# Remodeling a minibinder against deoxyribose-phosphate aldolase

The binder covered a largely helical surface of deoxyribose-phosphate aldolase from Thermanaerovibrio, where exposed leucines and aromatic rings lay beside charged side chains and the target's amino terminus. The 85-residue minibinder met this surface mainly through its second and fourth helices. All structures and effects described here came from computation, not experiment.

Target sequence: MDRRELAAKIEHAFLKPDTDVNAIRRGISDSVEAGLGAVVLQPCHVKMAANVTDGSRTKVVAVVGFPLGSTYTEAKVLETRMCVDDGADEIDMVMNLSLFASGSYDQVQRDVEAVISSAQGRPVKVIIETALWDEGAIVKACQLARDSGASFVKTSTGFFGGAEEWSVRLIRKTVGNRLGVKASGGIRDLSKMLAMLSAGADRIGTSSSLEILDQWDKRFR

Starting binder: MTFEEKKKEFLEYFPNPKFIAFATEVVLKQYGYTFEDLKNPKNRKEFLDSFVIMLTALSPEMADLLQGLKKMPDEFVEFLEEISQ

Folding the sequences together gives this model.
């Protein structure tokens, strides 16, 4: 197993709200050169990211309804369509966190279904924000994502806490092999990345991608 | 395939013993285990399940081999302990 396989699991997040567009563009170019699996962008940067990643294996992921999820379904649908038109390969949507906390599960499911329908066949990851919930609620959110036709459950936006081994393991147990699992939030080193993979994550969301690859290089190259 | 044949194939895909030792340490730390704790079959199954999941995520083409090694758990743990010394 080589550095290329590790890099392929990493999706680099450019989601800090005050990051300058030129720094984002340079970061995307660095991500492509490192062979990362994806770059994750706010909608307004998707078109630029698609241009920079063109011809490479690095995918463009757009966030939708990010980070709170508690907005109009029609707004999420329009945002999704625009991101797909601009070149997004995948969508990371936030479920409606306030409606989920309210027990309005049918509305949460319909919101997720509408985003999936508008994604035009692109994989959709549903961010459930694991740090806000107990085990029972995490199981319920996973079941909603599965029943909605999501491709992945994603743990976290990074704004309200991050992935933990136990919660990733619970997600994997709940969804089995039916859905992918993306672990994100607070994954800043190689040891934690490997721990999340061992818990059942398929993809790793981080903004510390180059640090992780440097740790790999220093330990094993 | 015998364990020795599976081990040979494993080392063709994961030739760096420092990586295998590090990956082993990561999973042991998740459970708070030492190699002594893996003498208990329940602990050994937990450890090997997580270890195989991690390596399969990193090298999906190895899934069948890794599942086969997991069915020989005493030999597999002994091998990982040897690498980690």
């Amino acid at each position: 197993m080589d550095r290329r396989e590790l890099a392929a699991k990493i999706e680099h997040a450019f989601l800090k709200p005050d990051t300058d567009v030129n720094a984002i563009r340079r970061g995307i170019s660095d991500s492509v050169e490192a062979g990362l699996g994806a770059v994750v962008l706010q909608p307004c940067h998707v078109k630029m990211a698609a241009n920079v990643t063109d011809g490479s294996r690095t995918k463009v992921v757009a966030v939708v309804g990010f980070p709170l999820g508690s907005t109009y379904t029609e707004a999420k649908v329009l945002e999704t369509r625009m991101c797909v038109d601009d070149g997004a390969d995948e969508i990371d949507m936030v479920m409606n966190l306030s409606l989920f906390a309210s027990g309005s599960y049918d509305q949460v499911q319909r919101d997720v279904e509408a985003v999936i329908s508008s994604a035009q066949g692109r994989p959709v990851k549903v961010i459930i924000e694991t740090a806000l919930w107990d085990e029972g609620a995490i199981v319920k959110a996973c079941q909603l994502a599965r029943d909605s036709g999501a491709s992945f459950v994603k743990t976290s936006t990074g704004f309200f806490g991050g992935a933990e081994e136990w919660s990733v393991r619970l997600i994997r147990k709940t969804v089995g092999n039916r859905l992918g699992v993306k672990a994100s939030g607070g994954i800043r080193d190689l040891s934690k990345m490997l721990a999340m993979l061992s818990a059942g994550a398929d993809r790793i969301g981080t903004s510390s991608s180059l640090e992780i690859l440097d740790q790999w290089d220093k330990r094993f190259r | 395939m015998t364990f020795e044949e599976k081990k040979k194939e494993f080392l063709e895909y994961f030739p760096n013993p420092k990586f295998i030792a590090f990956a082993t340490e990561v999973v042991l730390k998740q459970y708070g285990y030492t190699f002594e704790d893996l003498k208990n079959p329940k602990n050994r199954k937990e450890f090997l399940d997580s270890f195989v999941i991690m390596l399969t995520a990193l090298s999906p083409e190895m899934a069948d081999l890794l599942q086969g090694l997991k069915k020989m758990p005493d030999e597999f743990v002994e091998f990982l302990e040897e690498i980690s010394q």

Each round made substitutions in the binder and compared the variant with the reference, the best design up to that point.

## Round 1: Glu61 to Gln

Glu61, in a binder loop, made no lasting contact with the target. For the Gln variant, predicted binding improved, and it became the reference. Gln61 only grazed target Glu5, so the benefit may have come from removing a negative charge near that carboxylate.

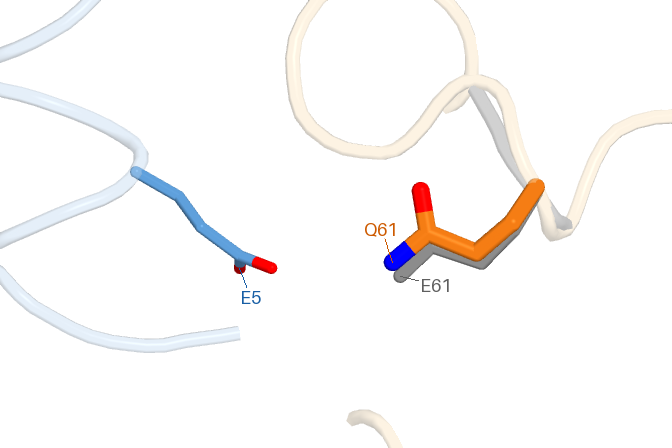
Glu61 to Gln beside target Glu5, with the old side chain in gray, the new one in orange and target residues in blue. Here and below, any dashes link polar atoms that lie close in one sampled model; the discussion ignores those that don't recur across predictions.

## Round 2: Phe19 to Val

Phe19, on helix 2, rested against target Met1, Trp216 and Phe220. Modeling suggested that, upon its change to Val, the binder lost affinity. Val19 kept both aromatic partners but no longer reached Met1, and binder Ala57 lost contact with target Leu197. The smaller side chain probably underfilled this hydrophobic patch.

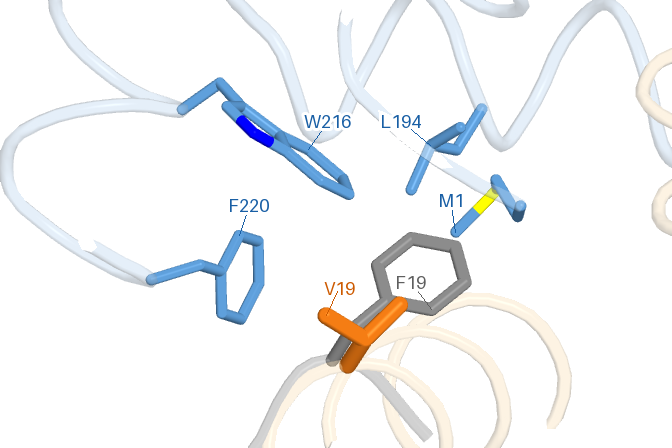
Phe19 to Val, with target Met1, Leu194, Trp216 and Phe220.

## Round 3: Leu58 to Tyr

Leu58, on helix 4, nestled among target Met1, Leu6 and Leu197. The Tyr substitution sharply reduced predicted affinity, and no reliable binding mode emerged. A rigid ring with a polar tip was probably too much for this aliphatic site.

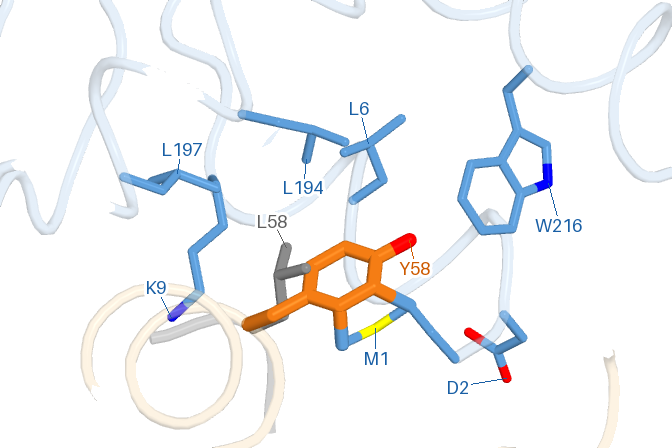
Leu58 to Tyr, with nearby target residues including Met1, Leu6 and Leu197.

## Round 4: Ala23 to Leu and Leu58 to Ile

Ala23, on helix 2, had no regular target partner, whereas Leu58 touched target Met1, Leu6 and Leu197. For this pair, predicted binding deteriorated severely. The complex could not be modeled with confidence, leaving no contacts from which to apportion the loss.

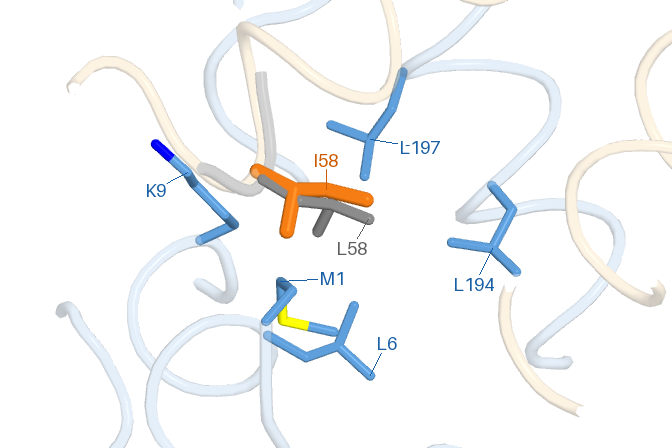
Leu58 to Ile, with target Met1, Leu6, Lys9, Leu194 and Leu197.

## Round 5: Tyr13 to His, Lys18 to Glu, Phe22 to Met and Leu58 to Thr

Tyr13, on helix 1, shared a backbone hydrogen bond with target Met1. On helix 2, Lys18 lay against target Phe220, and Phe22 against Leu190, Ser191, Leu194, Arg219 and Phe220. Leu58 occupied its aliphatic site.

Modeling suggested that, upon these four substitutions, the binder lost much of its affinity, and its placement became uncertain. Trimming two hydrophobic anchors at once was a plausible cause, though no single change could be blamed.

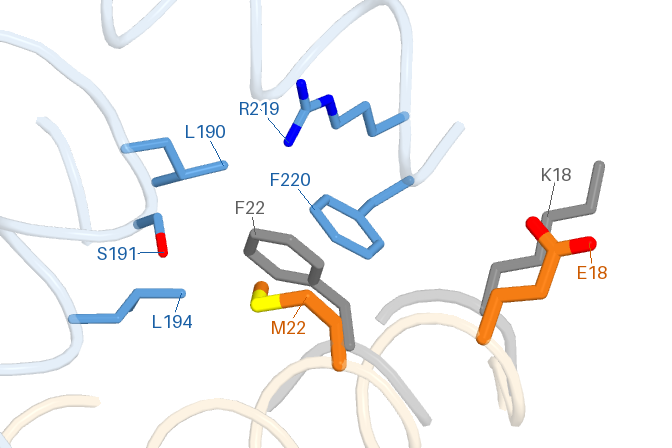
Phe22 to Met and Lys18 to Glu, with target Leu190, Ser191, Leu194, Arg219 and Phe220.

## Round 6: Phe22 to Glu

Phe22 had a broad footprint, spanning target Leu190, Ser191, Leu194, Arg219 and Phe220. The Glu substitution greatly reduced predicted affinity and left no convincing complex. Although Arg219 offered a possible salt bridge, losing the ring and placing a charge among nonpolar groups probably cost far more.

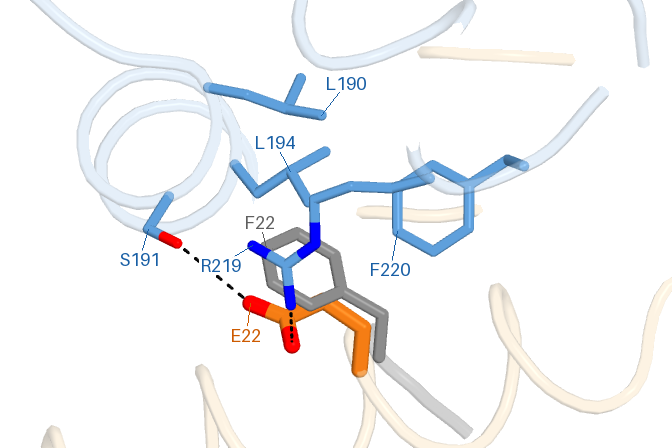
Phe22 to Glu, with target Leu190, Ser191, Leu194, Arg219 and Phe220.

## Round 7: Pro60 to Tyr

Pro60, in the loop after helix 4, only brushed target Lys9. For the Tyr variant, predicted binding deteriorated sharply, with no dependable docked arrangement. So faint a contact did not explain the loss; proline's restricted backbone may have shaped the loop, or the ring may have lacked room.

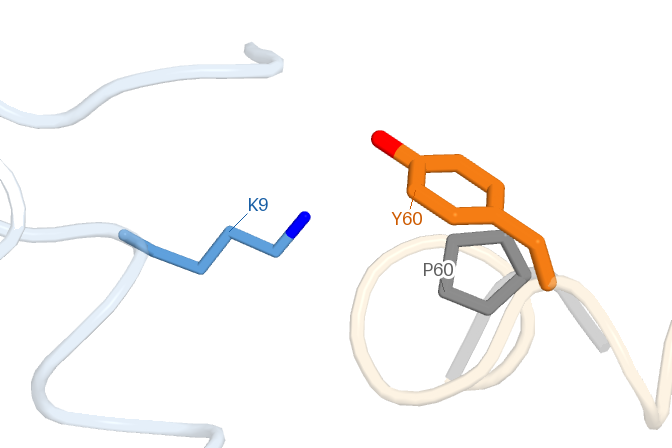
Pro60 to Tyr near target Lys9, with the variant laid onto the earlier design's pose.

## Round 8: Leu58 to Ile

Here Leu58, the partner of target Met1, Leu6 and Leu197, was changed alone. Modeling suggested that, with Ile in its place, the binder lost affinity. Ile58 kept Leu6 and Leu197 but exchanged Met1 for Glu5, to which binder Gln61 gained a hydrogen bond.

Since the two residues are isomers, shape probably mattered, and branching at the beta carbon also suits a helix less well. The loss was milder than in round 4, implicating Ala23 to Leu in the additional damage there.

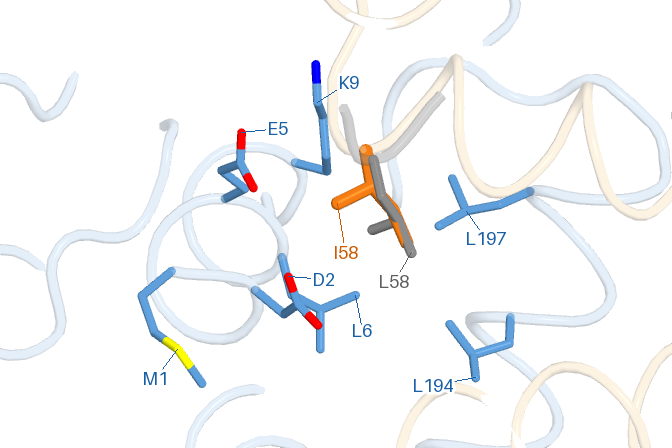
Leu58 to Ile, with nearby target residues including Met1, Glu5, Leu6 and Leu197.

## Round 9: Phe19 to Val, Val27 to Leu, Ile53 to Arg and Leu58 to Met

Val27, on helix 2, skimmed target Ser198, against which Ile53 of helix 4 packed. Phe19 and Leu58 held their hydrophobic sites on either side of target Met1. Together, the substitutions greatly reduced predicted affinity.

Val19, Leu27 and Met58 kept their predecessors' partners. Arg53 hydrogen-bonded to the backbone of target Ser198 and touched Gly200, but brought its positive charge close to Arg169. That repulsion may have compounded the cost of Val19, already unfavorable alone.

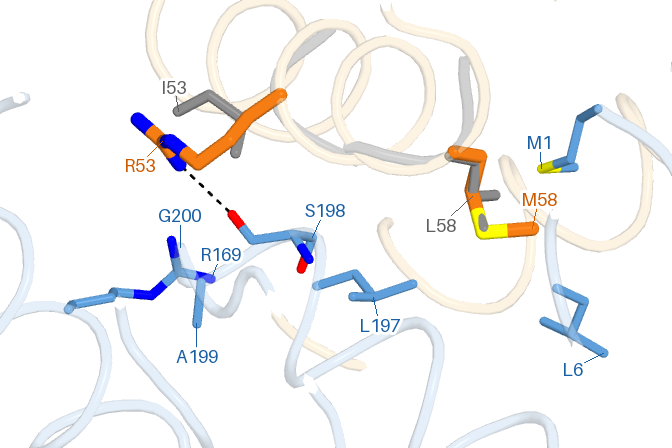
Leu58 to Met and Ile53 to Arg, with target residues including Leu6, Arg169, Leu197 and Ser198.

## Round 10: Phe14 to Leu and Ile53 to Ser

Phe14, in the loop after helix 1, leaned on target Met1, and Ile53 on target Ser198. For the double variant, predicted binding improved, and both substitutions entered the reference.

Leu14 still touched Met1. Ser53 kept the Ser198 contact and added a hydrogen bond to the backbone of target Leu197, while binder Ser50 settled against Ser198. A polar group plausibly suited this exposed backbone better than Ile, although neither change was tested alone.

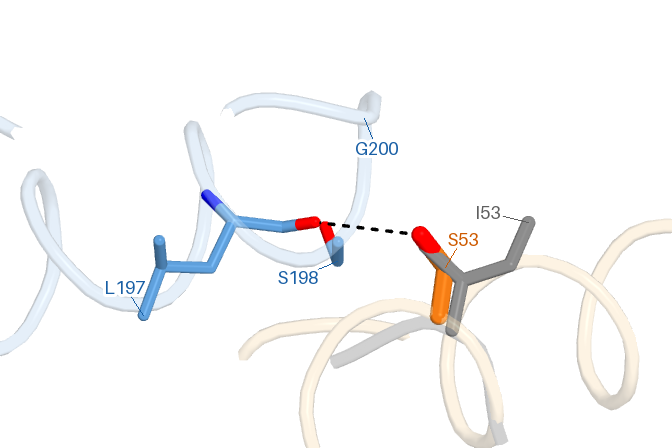
Ile53 to Ser, with target Leu197, Ser198 and Gly200.

## Round 11: Ser50 to Arg, Ser59 to Thr, Pro60 to Arg and Gln61 to Glu

Ser50, on helix 4, hydrogen-bonded to target Arg169 and touched Ser198. In the following loop, Ser59 and Gln61 bonded to target Glu5, and Pro60 brushed Lys9. Modeling suggested that, upon these substitutions, the binder suffered a large loss of affinity.

Arg50 crowded target Arg169 with a like charge, and binder Gln30 and Tyr31 lost their hydrogen bonds to it. Both loop bonds to Glu5 vanished, as did the bond from Ser53 to target Leu197. Disruption at either polar site could have contributed.

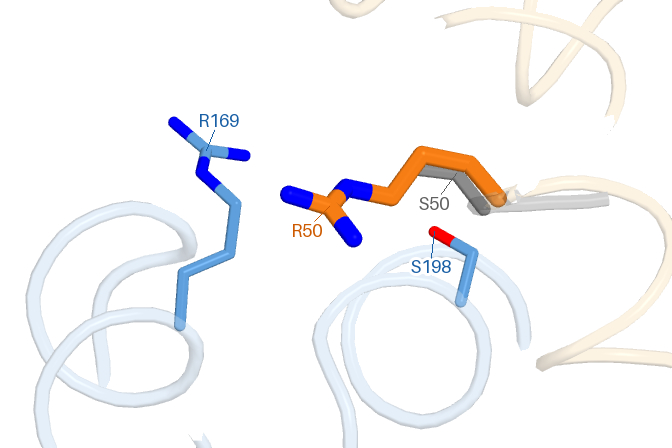
Ser50 to Arg, with target Arg169 and Ser198.

## Round 12: Ser50 to Leu

Ser50 offered its hydroxyl to target Arg169 while resting on Ser198. The Leu substitution reduced predicted affinity. Leu50 still touched Ser198 but could not hydrogen-bond to Arg169, and binder Tyr31 lost its bond to that arginine too. A new bond from Ser53 to the target's Ser198 backbone apparently did not compensate for leaving the charge without these partners.

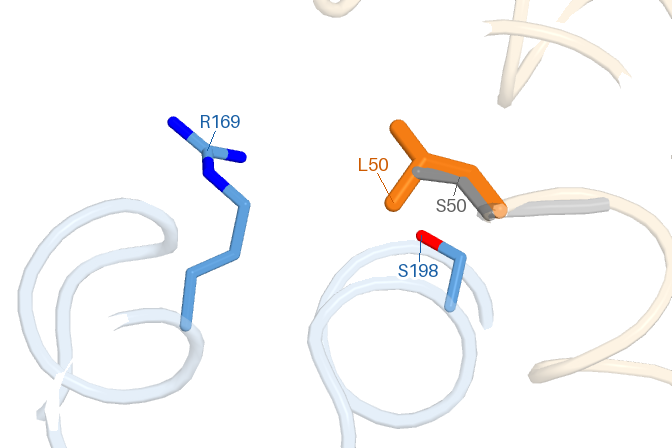
Ser50 to Leu, with target Arg169 and Ser198.

## Round 13: Tyr31 to Ala and Leu58 to Tyr

Tyr31, on helix 2, hydrogen-bonded to target Arg169, and Leu58 sat against target Met1, Leu6 and Leu197. For this variant, predicted binding deteriorated drastically, and no trustworthy complex was obtained. Tyr58 alone had done as much in round 3, so little could be learned about Tyr31.

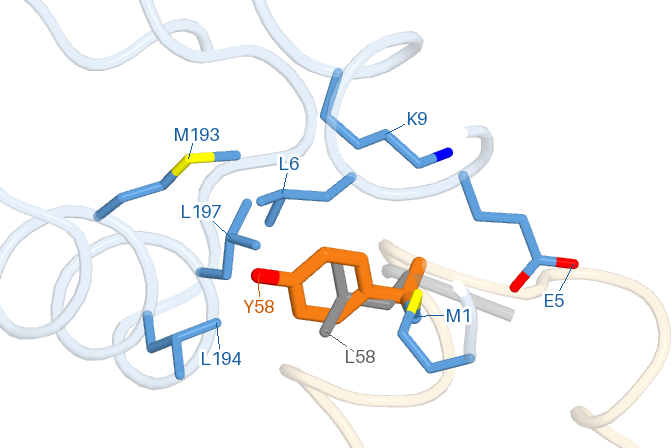
Leu58 to Tyr, with target residues including Met1, Leu6, Leu194 and Leu197.

## Round 14: Pro15 to Asn and Ser53 to Gln

Pro15, a loop residue, had no stable target contact; Ser53 bonded to the backbone of target Leu197 and touched Ser198. Modeling suggested that, upon both substitutions, the binder retained about the same affinity, and the reference stood.

Asn15 also stayed clear of the target. Gln53 bonded to the backbone of target Ser198 and reached Gly200, while binder Phe19 picked up target Leu194. One backbone hydrogen bond had apparently been traded for another of similar worth.

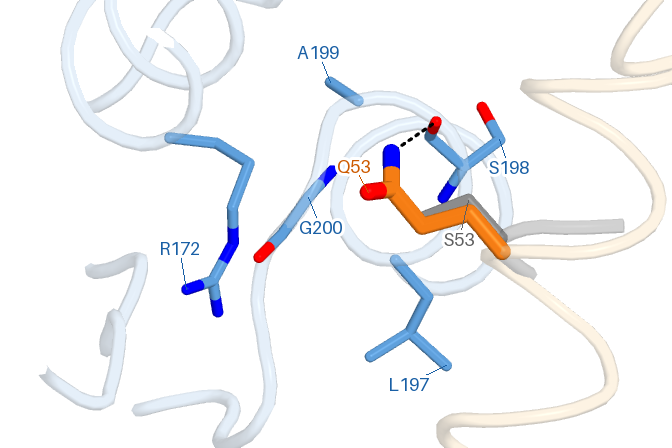
Ser53 to Gln, with target Arg172, Leu197, Ser198, Ala199 and Gly200.

## Round 15: Asn16 to Tyr, Tyr31 to Arg, Ser53 to Glu and Ala57 to His

Asn16, in a loop, hydrogen-bonded to the backbone of target Phe220, Tyr31 to Arg169, and Ser53 to the Leu197 backbone. Ala57, on helix 4, lay against target Leu197 and bonded to Lys9 through its own backbone.

The combined substitutions greatly reduced predicted affinity, leaving the binding mode unresolved. Repulsion between Arg31 and target Arg169, or crowding by His57, were possible causes, but neither was isolated.

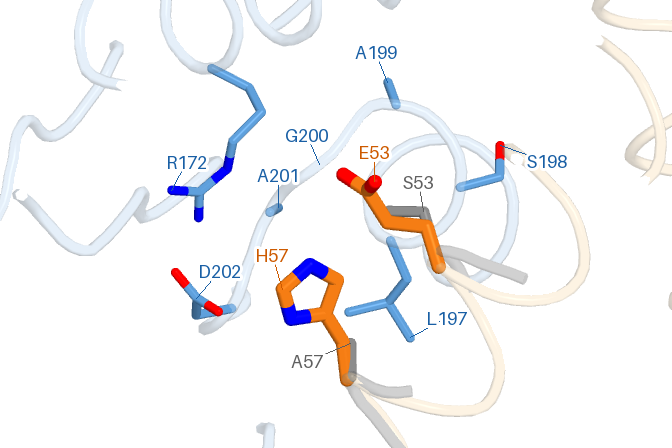
Ala57 to His and Ser53 to Glu, with target residues including Arg172, Leu197, Ser198 and Gly200.

## Round 16: Lys7 to Arg, Leu14 to Phe, Pro15 to Asn and Ser53 to Gln

Lys7, on helix 1, and Pro15 had no lasting target partners. Leu14 touched target Met1, and Ser53 engaged target Leu197 and Ser198. For this variant, predicted binding improved, and it became the reference.

Arg7 stayed off the target, Phe14 rested on Met1, and Asn15 grazed it. Gln53 and Phe19 made the same new contacts as in round 14, while binder Tyr13 gained packing against target Met1 and a hydrogen bond to Glu5. Because Asn15 and Gln53 together had been neutral, the gain seemed to require Arg7, the restored Phe14 or both, perhaps by seating helix 1 more closely.

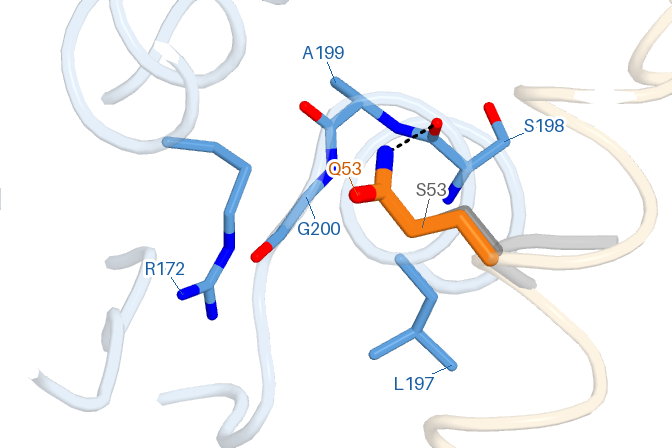
Ser53 to Gln, with target Arg172, Leu197, Ser198, Ala199 and Gly200.

## Round 17: Gln53 to Phe and Leu58 to Met

Gln53 bonded to the backbone of target Ser198 and touched Gly200; Leu58 contacted target Met1, Leu6 and Leu197. Modeling suggested that, upon these substitutions, the binder lost affinity.

Phe53 lay against target Arg172 and Gly200 without the hydrogen bond. Met58 kept Leu197 but exchanged Met1 and Leu6 for Leu194, and binder Ala57 slipped off Leu197. Either the missing bond or the altered packing could have been responsible.

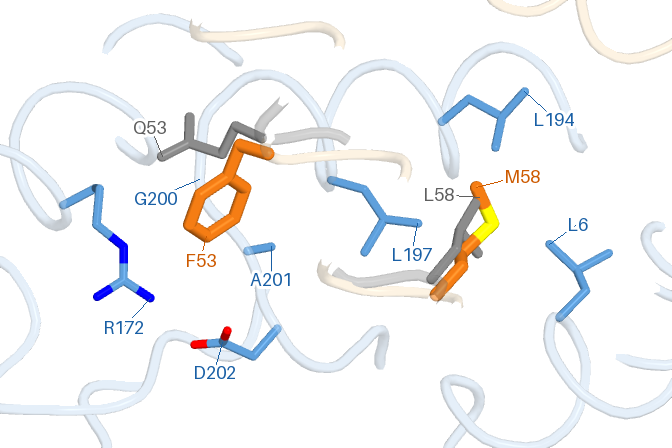
Leu58 to Met and Gln53 to Phe, with target residues including Leu6, Arg172, Leu194, Leu197 and Gly200.

## Round 18: Gln30 to Tyr and Met54 to Ile

Gln30, on helix 2, touched target Glu165 and hydrogen-bonded to Ser198 and the Ala195 backbone. Met54, on helix 4, covered target Leu194, Leu197 and Ser198. The paired substitutions reduced predicted affinity.

Ile54 kept the same partners. Tyr30 still touched Glu165 and bonded to Arg169, but gave up both glutamine hydrogen bonds, while binder Gln53 lost its bond to target Ser198. The thinner polar network was a likely cause, though an effect of Ile54 could not be excluded.

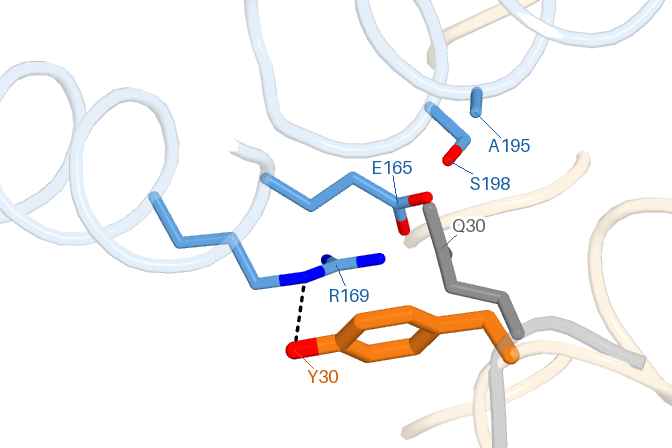
Gln30 to Tyr, with target Glu165, Arg169, Ala195 and Ser198.

## What this target wants from a binder

The best design came from round 16. It differed from the start by Lys7 to Arg, Pro15 to Asn, Ile53 to Gln and Glu61 to Gln, and had a confidently modeled interface and far better predicted binding.

Final binder: MTFEEKRKEFLEYFNNPKFIAFATEVVLKQYGYTFEDLKNPKNRKEFLDSFVQMLTALSPQMADLLQGLKKMPDEFVEFLEEISQ

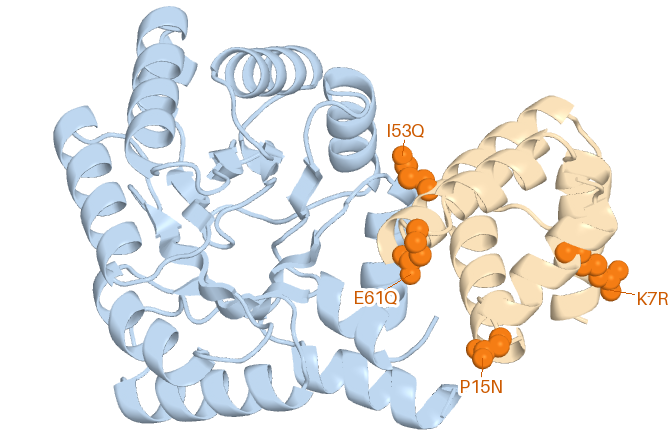
The final complex, with the target in pale blue, the binder in pale orange and side chains that differ from the start as orange spheres.

The predictions favored keeping the hydrophobic anchors: large aromatics at binder positions 19 and 22, facing target Leu194, Trp216 and Phe220, and leucine specifically at 58, against Met1, Leu6 and Leu197. Binder Val26, Met54 and Ala57 completed that nonpolar face, though none was tested alone.

Around it, the predictions favored uncharged hydrogen-bonding side chains: binder Ser50 and Tyr31 for target Arg169, Gln30 for Ala195 and Ser198, Ser or Gln at 53 for the backbone around Ser198, and Tyr13, Ser59 and Gln61 for Glu5. They argued against shrinking or charging the aromatic anchors, reshaping Leu58, adding bulk at positions 23 or 60, making position 50 hydrophobic, and placing like charges beside target Arg169 or Glu5.